# Mutating a nanobody against a bacterial sulfurtransferase

The starting design is a nanobody whose three binding loops rest on a largely helical, acidic face of a sulfurtransferase from Pseudomonadota.

Target: MVPGRGRGVETVSDESSQLYVAGEPISLDAEGFLVDREHWFPEVAEALADRDGVQLGEDHWWLIEFVRDHHARYGNPPLMRVVVAEYRKRRPDSRGSRDLYRLFPDGPVREACRYGGLPKPDWCI

Starting design: QVQLQESGGGLVQAGGSLRLSCTYSGQVKPYNAFGWFRQAPGKERETVATIGGILGLTQYADAVKGRFTISRDNAKDTVYLEMNSLKPEDTAVYYCASIRSYRHPEISINWGQGTQVTVSS

Modelled complex:
């Protein structure tokens, strides 16, 4: 991306800039993250996932809740190795990160934060 | 929508114990939280304890910490409130609630009808 050029980089802001959930306008940045985290409620996560063609099941919600709780306690997203360890407690026969990437192909921590109304992680996936 | 049925209330002496049960039915989402709330005469309804969705994270009002325990049995579609070391100030109508979001309570919180707990000294 090359900011500051006259025409600029093609932005996706027009498709991702606003979403309506239960009659509430939800503003999104160009990458689909909430601009105002106070506006999040669980149906927002469902709406974001619906746009991606993803239906949120129990394991999706587990990670969304996990990253939200972690952020509430520590102010940052969990490390992927922590997520894998906790996921294996829940799913002892898990293949670890492989199963988490099947649930969230674009990155388990990143996408759980996005669906959970949290800031984009500083690439600690 | 979620339907809620409380049971287990009654009269108990101070220092005693009760267990409240809340059986739920209907469409329950994985993120649904449940809670017990109470309303004493002349007071506003207050949160007693909540239990979160998949993680099952619990929260308690300061007045009940160490004495009350909320739990959930998904196999029985039931939420419990174990109340120990009861005090007269615990006297109230106790309500079970299903909580999707605090932000939109009219569409996000479903209430039970309540069960009376009376603690005599």
């Amino acid at each position: 991306m090359v900011p500051g050029r006259g025409r600029g980089v093609e932005t996706v802001s027009d498709e991702s800039s606003q979403l309506y959930v239960a009659g509430e306008p939800i503003s999104l940045d160009a990458e689909g993250f909430l601009v105002d985290r106070e506006h999040w409620f669980p149906e927002v996560a469902e709406a974001l996932a619906d746009r991606d063609g993803v239906q949120l099941g129990e394991d999706h919600w587990w990670l969304i809740e996990f990253v939200r709780d972690h952020h509430a306690r520590y102010g940052n997203p969990p490390l992927m190795r922590v997520v894998v360890a906790e996921y294996r407690k829940r799913r002892p026969d898990s293949r670890g990160s492989r199963d988490l990437y099947r649930l969230f192909p674009d990155g388990p921590v990143r996408e759980a934060c996005r669906y959970g109304g949290l800031p984009k992680p500083d690439w600690c996936i | 929508q979620v339907q809620l049925q409380e049971s287990g209330g009654g009269l108990v002496q101070a220092g005693g114990s009760l267990r409240l049960s809340c059986t739920y039915s209907g469409q329950v989402k994985p993120y649904n939280a449940f809670g017990w709330f109470r309303q004493a005469p002349g007071k506003e309804r207050e949160t007693v304890a909540t239990i979160g969705g998949i993680l099952g994270l619990t929260q308690y009002a300061d007045a009940v910490k160490g004495r009350f325990t909320i739990s959930r049995d998904n196999a029985k579609d039931t939420v419990y409130l174990e109340m120990n070391s009861l005090k007269p100030e615990d006297t109230a109508v106790y309500y079970c609630a299903s909580i999707r979001s605090y932000r939109h309570p009219e569409i996000s919180i479903n209430w039970g009808q309540g069960t009376q707990v009376t603690v005599s000294s």

In the binder's CDR1, Lys29 forms a salt bridge with target Glu46, while Pro30 and Tyr31 lean on target Trp61. In CDR2, Ile54 and Leu55 lie against target Trp62 and Glu65. In CDR3, Arg100 pairs with target Glu43, Arg103 meets target Glu38 and His39, and His104 touches target Glu24. Numbering is sequential along each chain, not an antibody scheme.

All structures and outcomes here are computed, so they are plausible estimates rather than measurements.

## Tyrosine 31 to arginine

Would this mutation be predicted to give a firmer hold? No, a less firm one. Tyr31 rests against target Pro42, Glu46 and Trp61, and the mutant cannot be placed reliably. A flat ring probably suits the proline and tryptophan better than a flexible, charged chain.

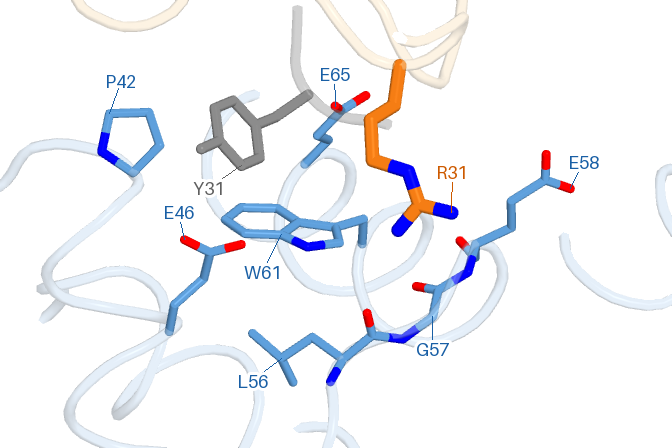
Tyrosine 31 (gray) to arginine (orange), overlaid on the earlier pose, with target Pro42, Glu46 and Trp61 in blue. Dashes in these pictures mark polar contacts in a single prediction; the text counts only contacts that most of the models share.

## Lysine 29 to proline

Does proline here tighten or loosen the modelled complex? It tightens it, and Pro29 is carried forward. The salt bridge to target Glu46 disappears and proline makes no lasting contact, so contacts do not explain the gain. Proline may stiffen CDR1 in a useful shape.

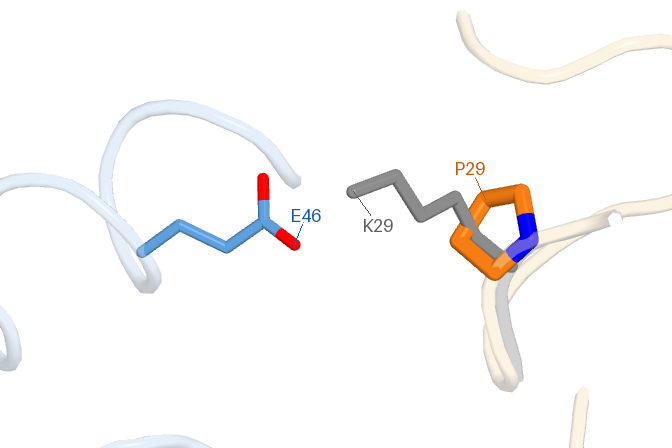
Lysine 29 to proline, with target Glu46.

## Arginine 100 to asparagine

Does asparagine weaken or strengthen the predicted grip? It weakens it. Arg100 forms a salt bridge with target Glu43, which the shorter, neutral asparagine only grazes. Binder Tyr102 gains contact with target Pro42, apparently too little to replace the charge pair.

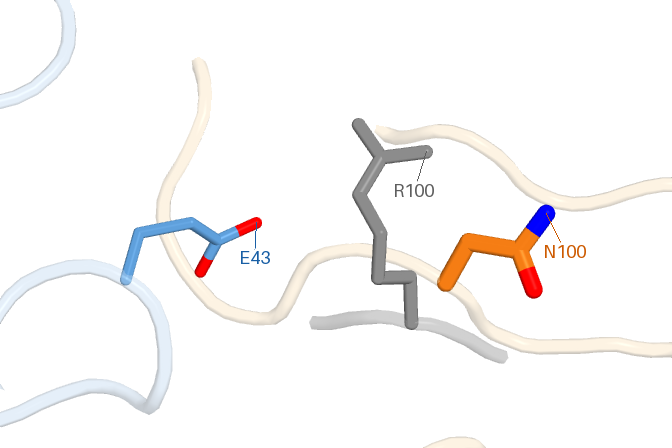
Arginine 100 to asparagine, with target Glu43.

## Proline 30 to tyrosine

Is this mutant expected to bind better or worse than the best design so far? Better, and Tyr30 is kept. Proline touches only Trp61 on the target, whereas tyrosine also reaches Gly57 and Glu58. Binder Arg103 gains a hydrogen bond to the backbone of target His39. The ring's broader coverage plausibly drives the improvement.

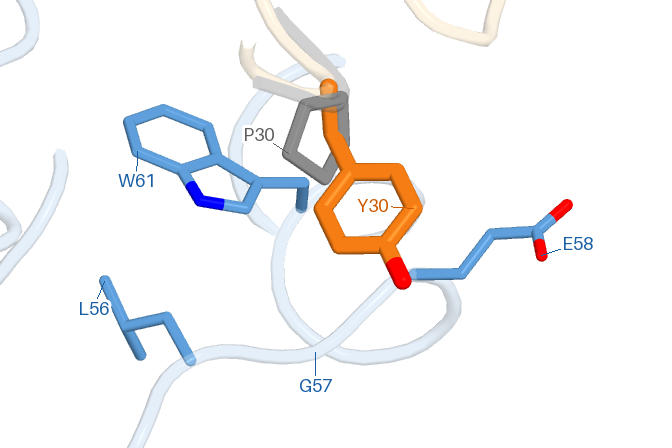
Proline 30 to tyrosine, with target Gly57, Glu58 and Trp61.

## Glycine 53 to asparagine

With asparagine here, would the modelled binder hold on more firmly? No, far less firmly. Gly53 brushes target Glu65, while asparagine finds no stable partner. Binder Ile54 and Leu55 both lose their backbone hydrogen bonds to Glu65, and binder Arg103 loses its bond to target His39. New packing appears elsewhere, but the added side chain probably distorts CDR2.

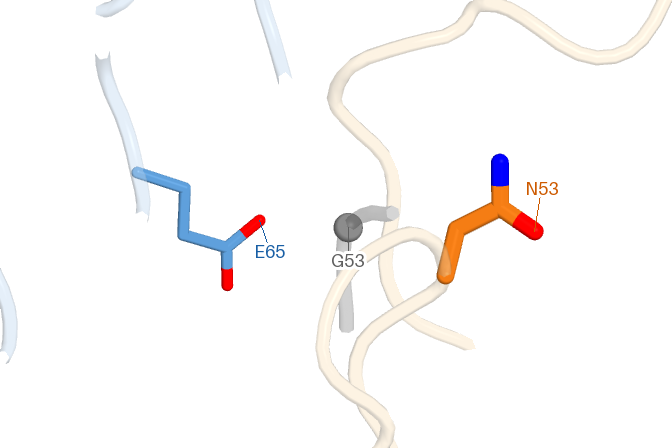
Glycine 53 to asparagine, with target Glu65.

## Tyrosine 30 to tryptophan

In the model, does tryptophan tighten or loosen the complex? It loosens it greatly. Tyrosine fits against target Gly57, Glu58 and Trp61, but no dependable pose emerges with tryptophan. The double ring may be too bulky for this spot.

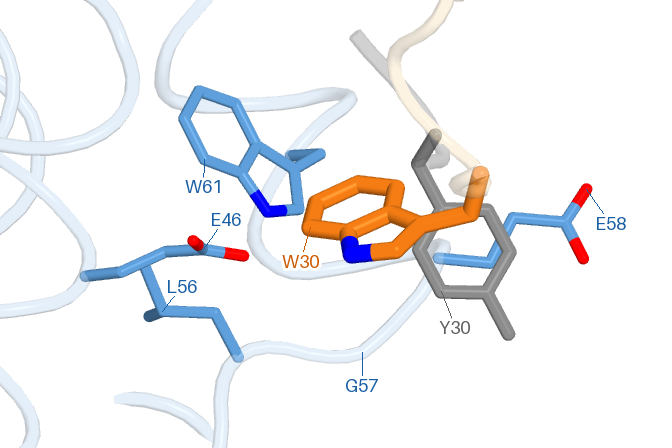
Tyrosine 30 to tryptophan, overlaid on the earlier pose, with target Gly57, Glu58 and Trp61.

## Tyrosine 30 to aspartate

Does aspartate weaken or strengthen the computed grip? It weakens it sharply, leaving the binder's placement uncertain. Aspartate likely gives up the ring's packing against target Trp61 while bringing negative charge near target Glu58.

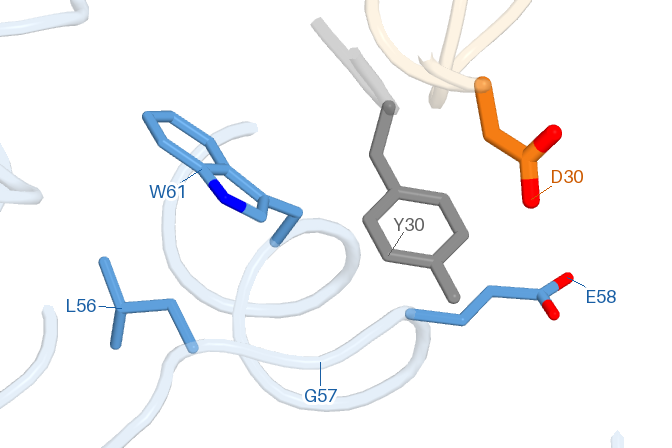
Tyrosine 30 to aspartate, overlaid on the earlier pose, with target Glu58 and Trp61.

## Histidine 104 to arginine

Is predicted binding better or worse than in the best design so far? About the same, so histidine stays. At this stage His104 hydrogen-bonds to the backbone of target Ala22, which arginine hardly reaches. That bond seems to contribute little.

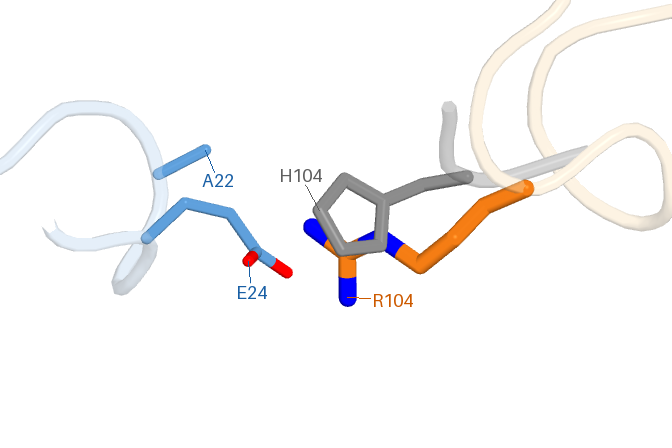
Histidine 104 to arginine, with target Ala22 and Glu24.

## Glycine 52 to alanine

Would alanine here be expected to hold the target more firmly? Yes, and Ala52 joins the design. Neither residue keeps contact with the target, so the cause is presumably indirect. A methyl group may fill space within the binder or steady the backbone leading to its Ile54 and Leu55.

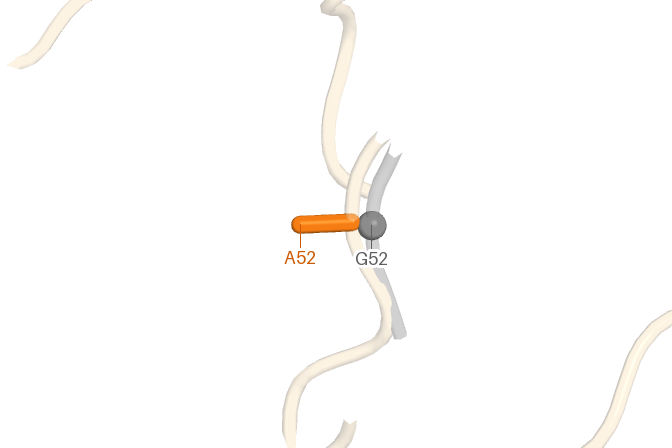
Glycine 52 to alanine, with no target residue near enough to draw.

## Isoleucine 54 to lysine

Does lysine tighten or loosen the computed complex? It loosens it severely, and no convincing pose remains. Ile54 nestles against target Glu58, Trp62 and Glu65, with its backbone bonded to Glu65. Although glutamates might seem to invite lysine, the site apparently prefers a branched, nonpolar group beside the tryptophan.

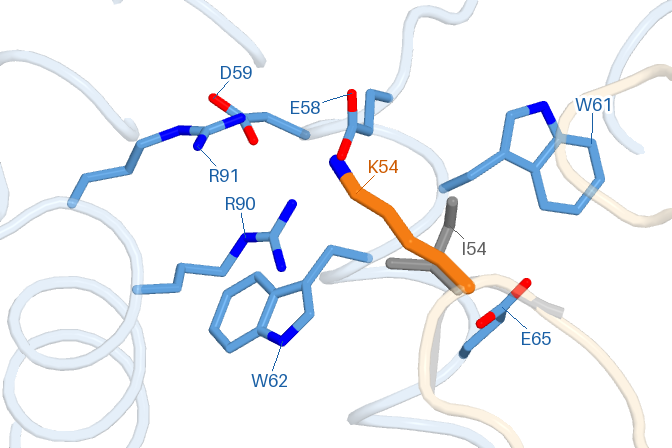
Isoleucine 54 to lysine, overlaid on the earlier pose, with target Glu58, Trp62 and Glu65.

## Tyrosine 31 to arginine, with Pro29, Tyr30 and Ala52 present

In this setting, does arginine weaken or strengthen the predicted grip? It weakens it greatly. Tyr31 now touches target Pro42 and Trp61. Arginine keeps both contacts and adds salt bridges to target Glu43 and Glu46, while binder Ser101 gains a hydrogen bond to Glu43. These contacts do not explain the loss; perhaps exposed charge pairs cannot replace the ring's fit.

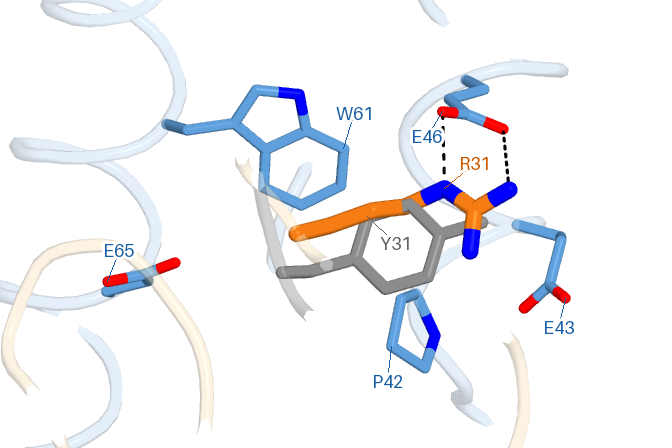
Tyrosine 31 to arginine, with target Pro42, Glu43, Glu46 and Trp61.

## Arginine 103 to glutamine

Should we expect this mutant to bind better or worse than the best design so far? Neither, and arginine stays. Arg103 now lies against target Phe41, and glutamine preserves that contact while adding target Glu24. The positive charge appears dispensable.

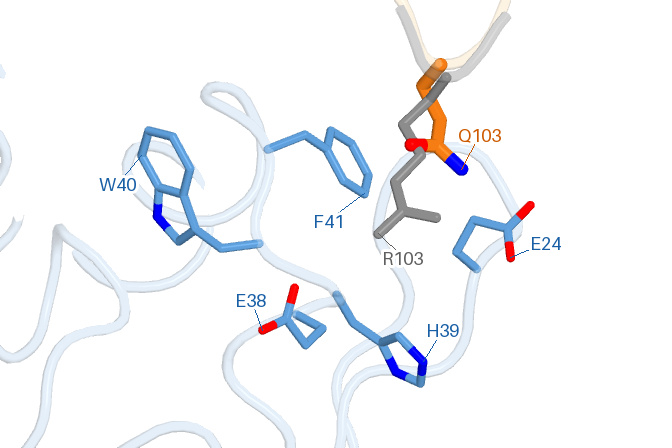
Arginine 103 to glutamine, with target Glu24 and Phe41.

## Tyrosine 30 to lysine

Would lysine give a firmer hold in the model? No, a much weaker one, with no trustworthy pose. Its charge could complement target Glu58, but a slender chain probably cannot cover target Gly57 and Trp61 as tyrosine does.

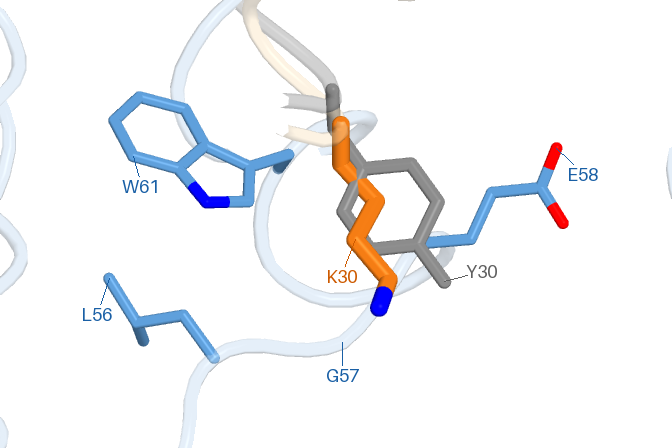
Tyrosine 30 to lysine, with target Gly57, Glu58 and Trp61.

## Histidine 104 to glutamate

Does glutamate tighten or loosen the modelled complex? Neither, so it is not adopted. His104 by now only skims target Ala22, and glutamate has no persistent contact, which suggests a peripheral position. A new hydrogen bond from binder Tyr31 to target Glu43 brings no evident benefit.

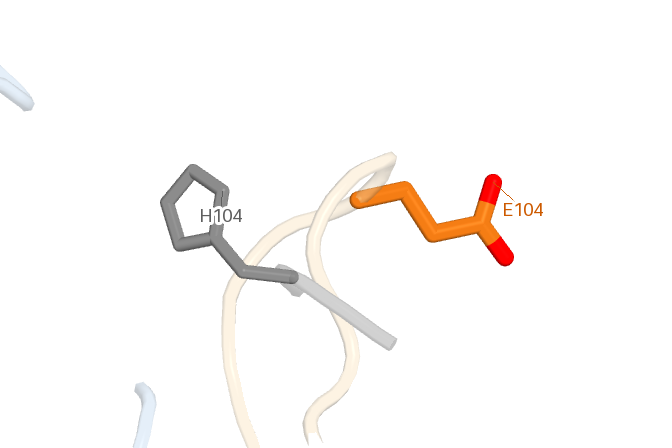
Histidine 104 to glutamate, with the earlier binder overlaid on the new pose.

## Leucine 57 to isoleucine

Does isoleucine weaken or strengthen the expected grip? The grip is essentially unchanged, and leucine stays. Both side chains rest on target Asp69, and their equal size and similar chemistry probably make them interchangeable here.

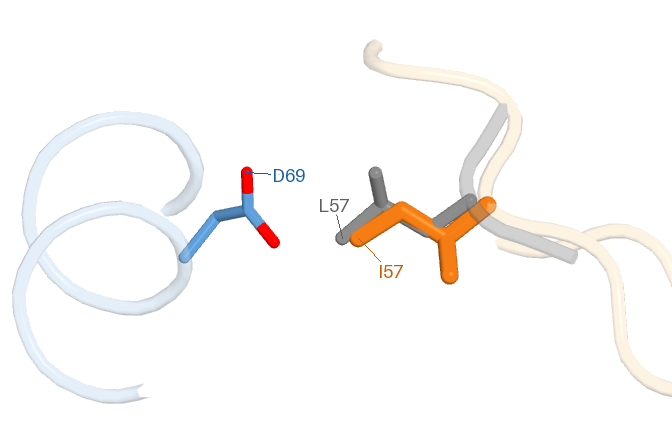
Leucine 57 to isoleucine, with target Asp69.

## Histidine 104 to tryptophan

Is this mutant predicted to bind better or worse than the best design so far? About the same, so histidine remains. Where histidine scarcely meets target Ala22, tryptophan lies against both Ala22 and Phe41. Extra packing at this edge seems to matter little.

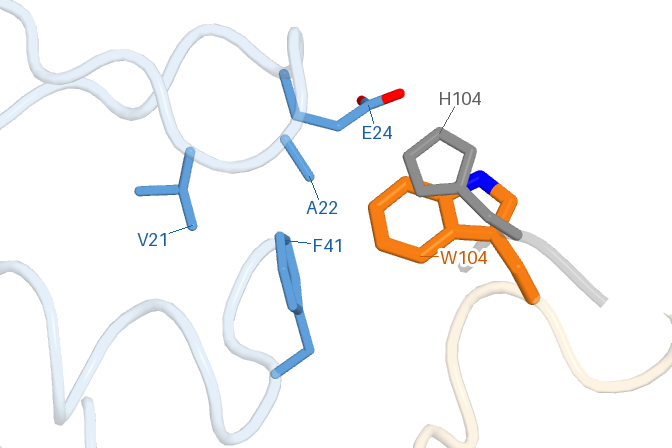
Histidine 104 to tryptophan, with target Ala22 and Phe41.

## Tyrosine 30 to alanine

With alanine here, would the predicted hold be firmer? No, it would be weaker. Alanine still touches target Trp61 but no longer reaches Gly57 or Glu58, supporting the idea that tyrosine's reach matters.

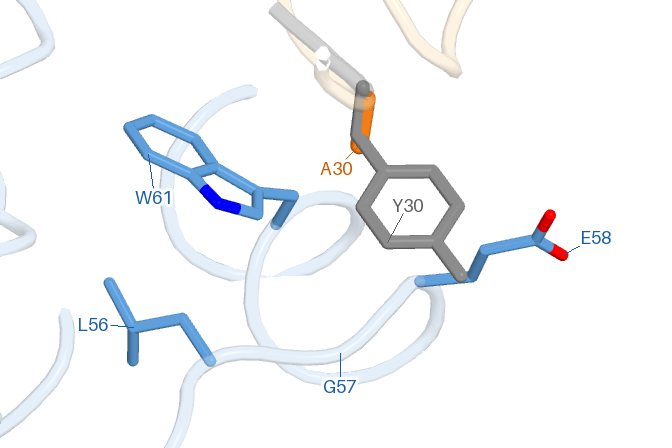
Tyrosine 30 to alanine, with target Gly57, Glu58 and Trp61.

## Leucine 55 to aspartate

In the model, does aspartate tighten or loosen the complex? It loosens it drastically, and the binder has no reliable placement. Leu55 lies against target Glu65 and bonds to it through the backbone. Aspartate would likely repel that same glutamate while removing nonpolar surface.

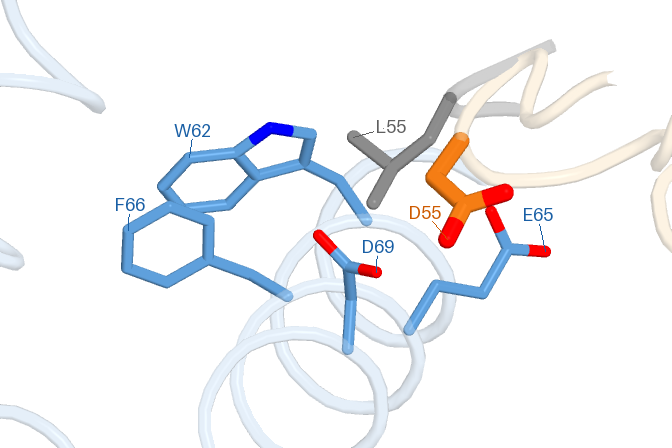
Leucine 55 to aspartate, overlaid on the earlier pose, with target Trp62, Glu65 and Asp69.

## The final design and what the target wants

The best design overall combines lysine 29 to proline, proline 30 to tyrosine and glycine 52 to alanine. It is predicted to bind far better than the start, with moderate confidence in the modelled interface.

Final design: QVQLQESGGGLVQAGGSLRLSCTYSGQVPYYNAFGWFRQAPGKERETVATIAGILGLTQYADAVKGRFTISRDNAKDTVYLEMNSLKPEDTAVYYCASIRSYRHPEISINWGQGTQVTVSS

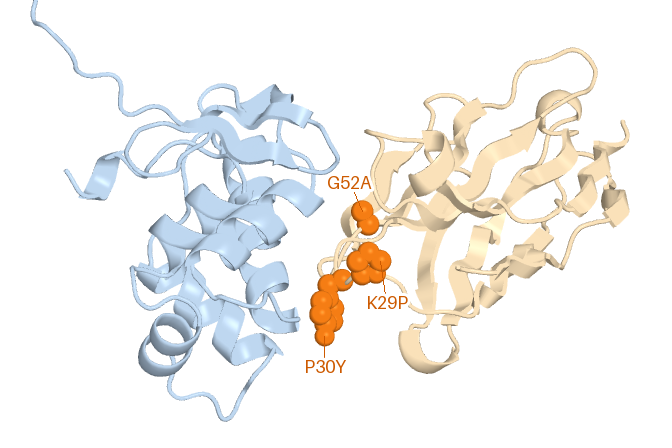
The final complex, with the target pale blue, the binder pale orange and the mutated side chains as orange spheres.

The predictions favor an interface carried by CDR1 and CDR2 around target Trp61, Trp62 and Glu65. Among the residues tried, tyrosine is best at binder positions 30 and 31, and nonpolar side chains are best at 54 and 55, whose backbones bond to Glu65. Proline at 29, alanine at 52 and glycine at 53 are also preferred, probably for loop shape. Arginine beats asparagine at 100, although its salt bridge is not among the final contacts. Positions 57, 103 and 104 tolerate the mutations tried without gaining from them.

The predictions disfavor shrinking Tyr30 or enlarging it to tryptophan, putting asparagine at 53, and placing charges at 30, 31, 54 or 55. Acidic as this surface is, its central sites appear to reward well-fitted rings and nonpolar side chains more than added positive charge.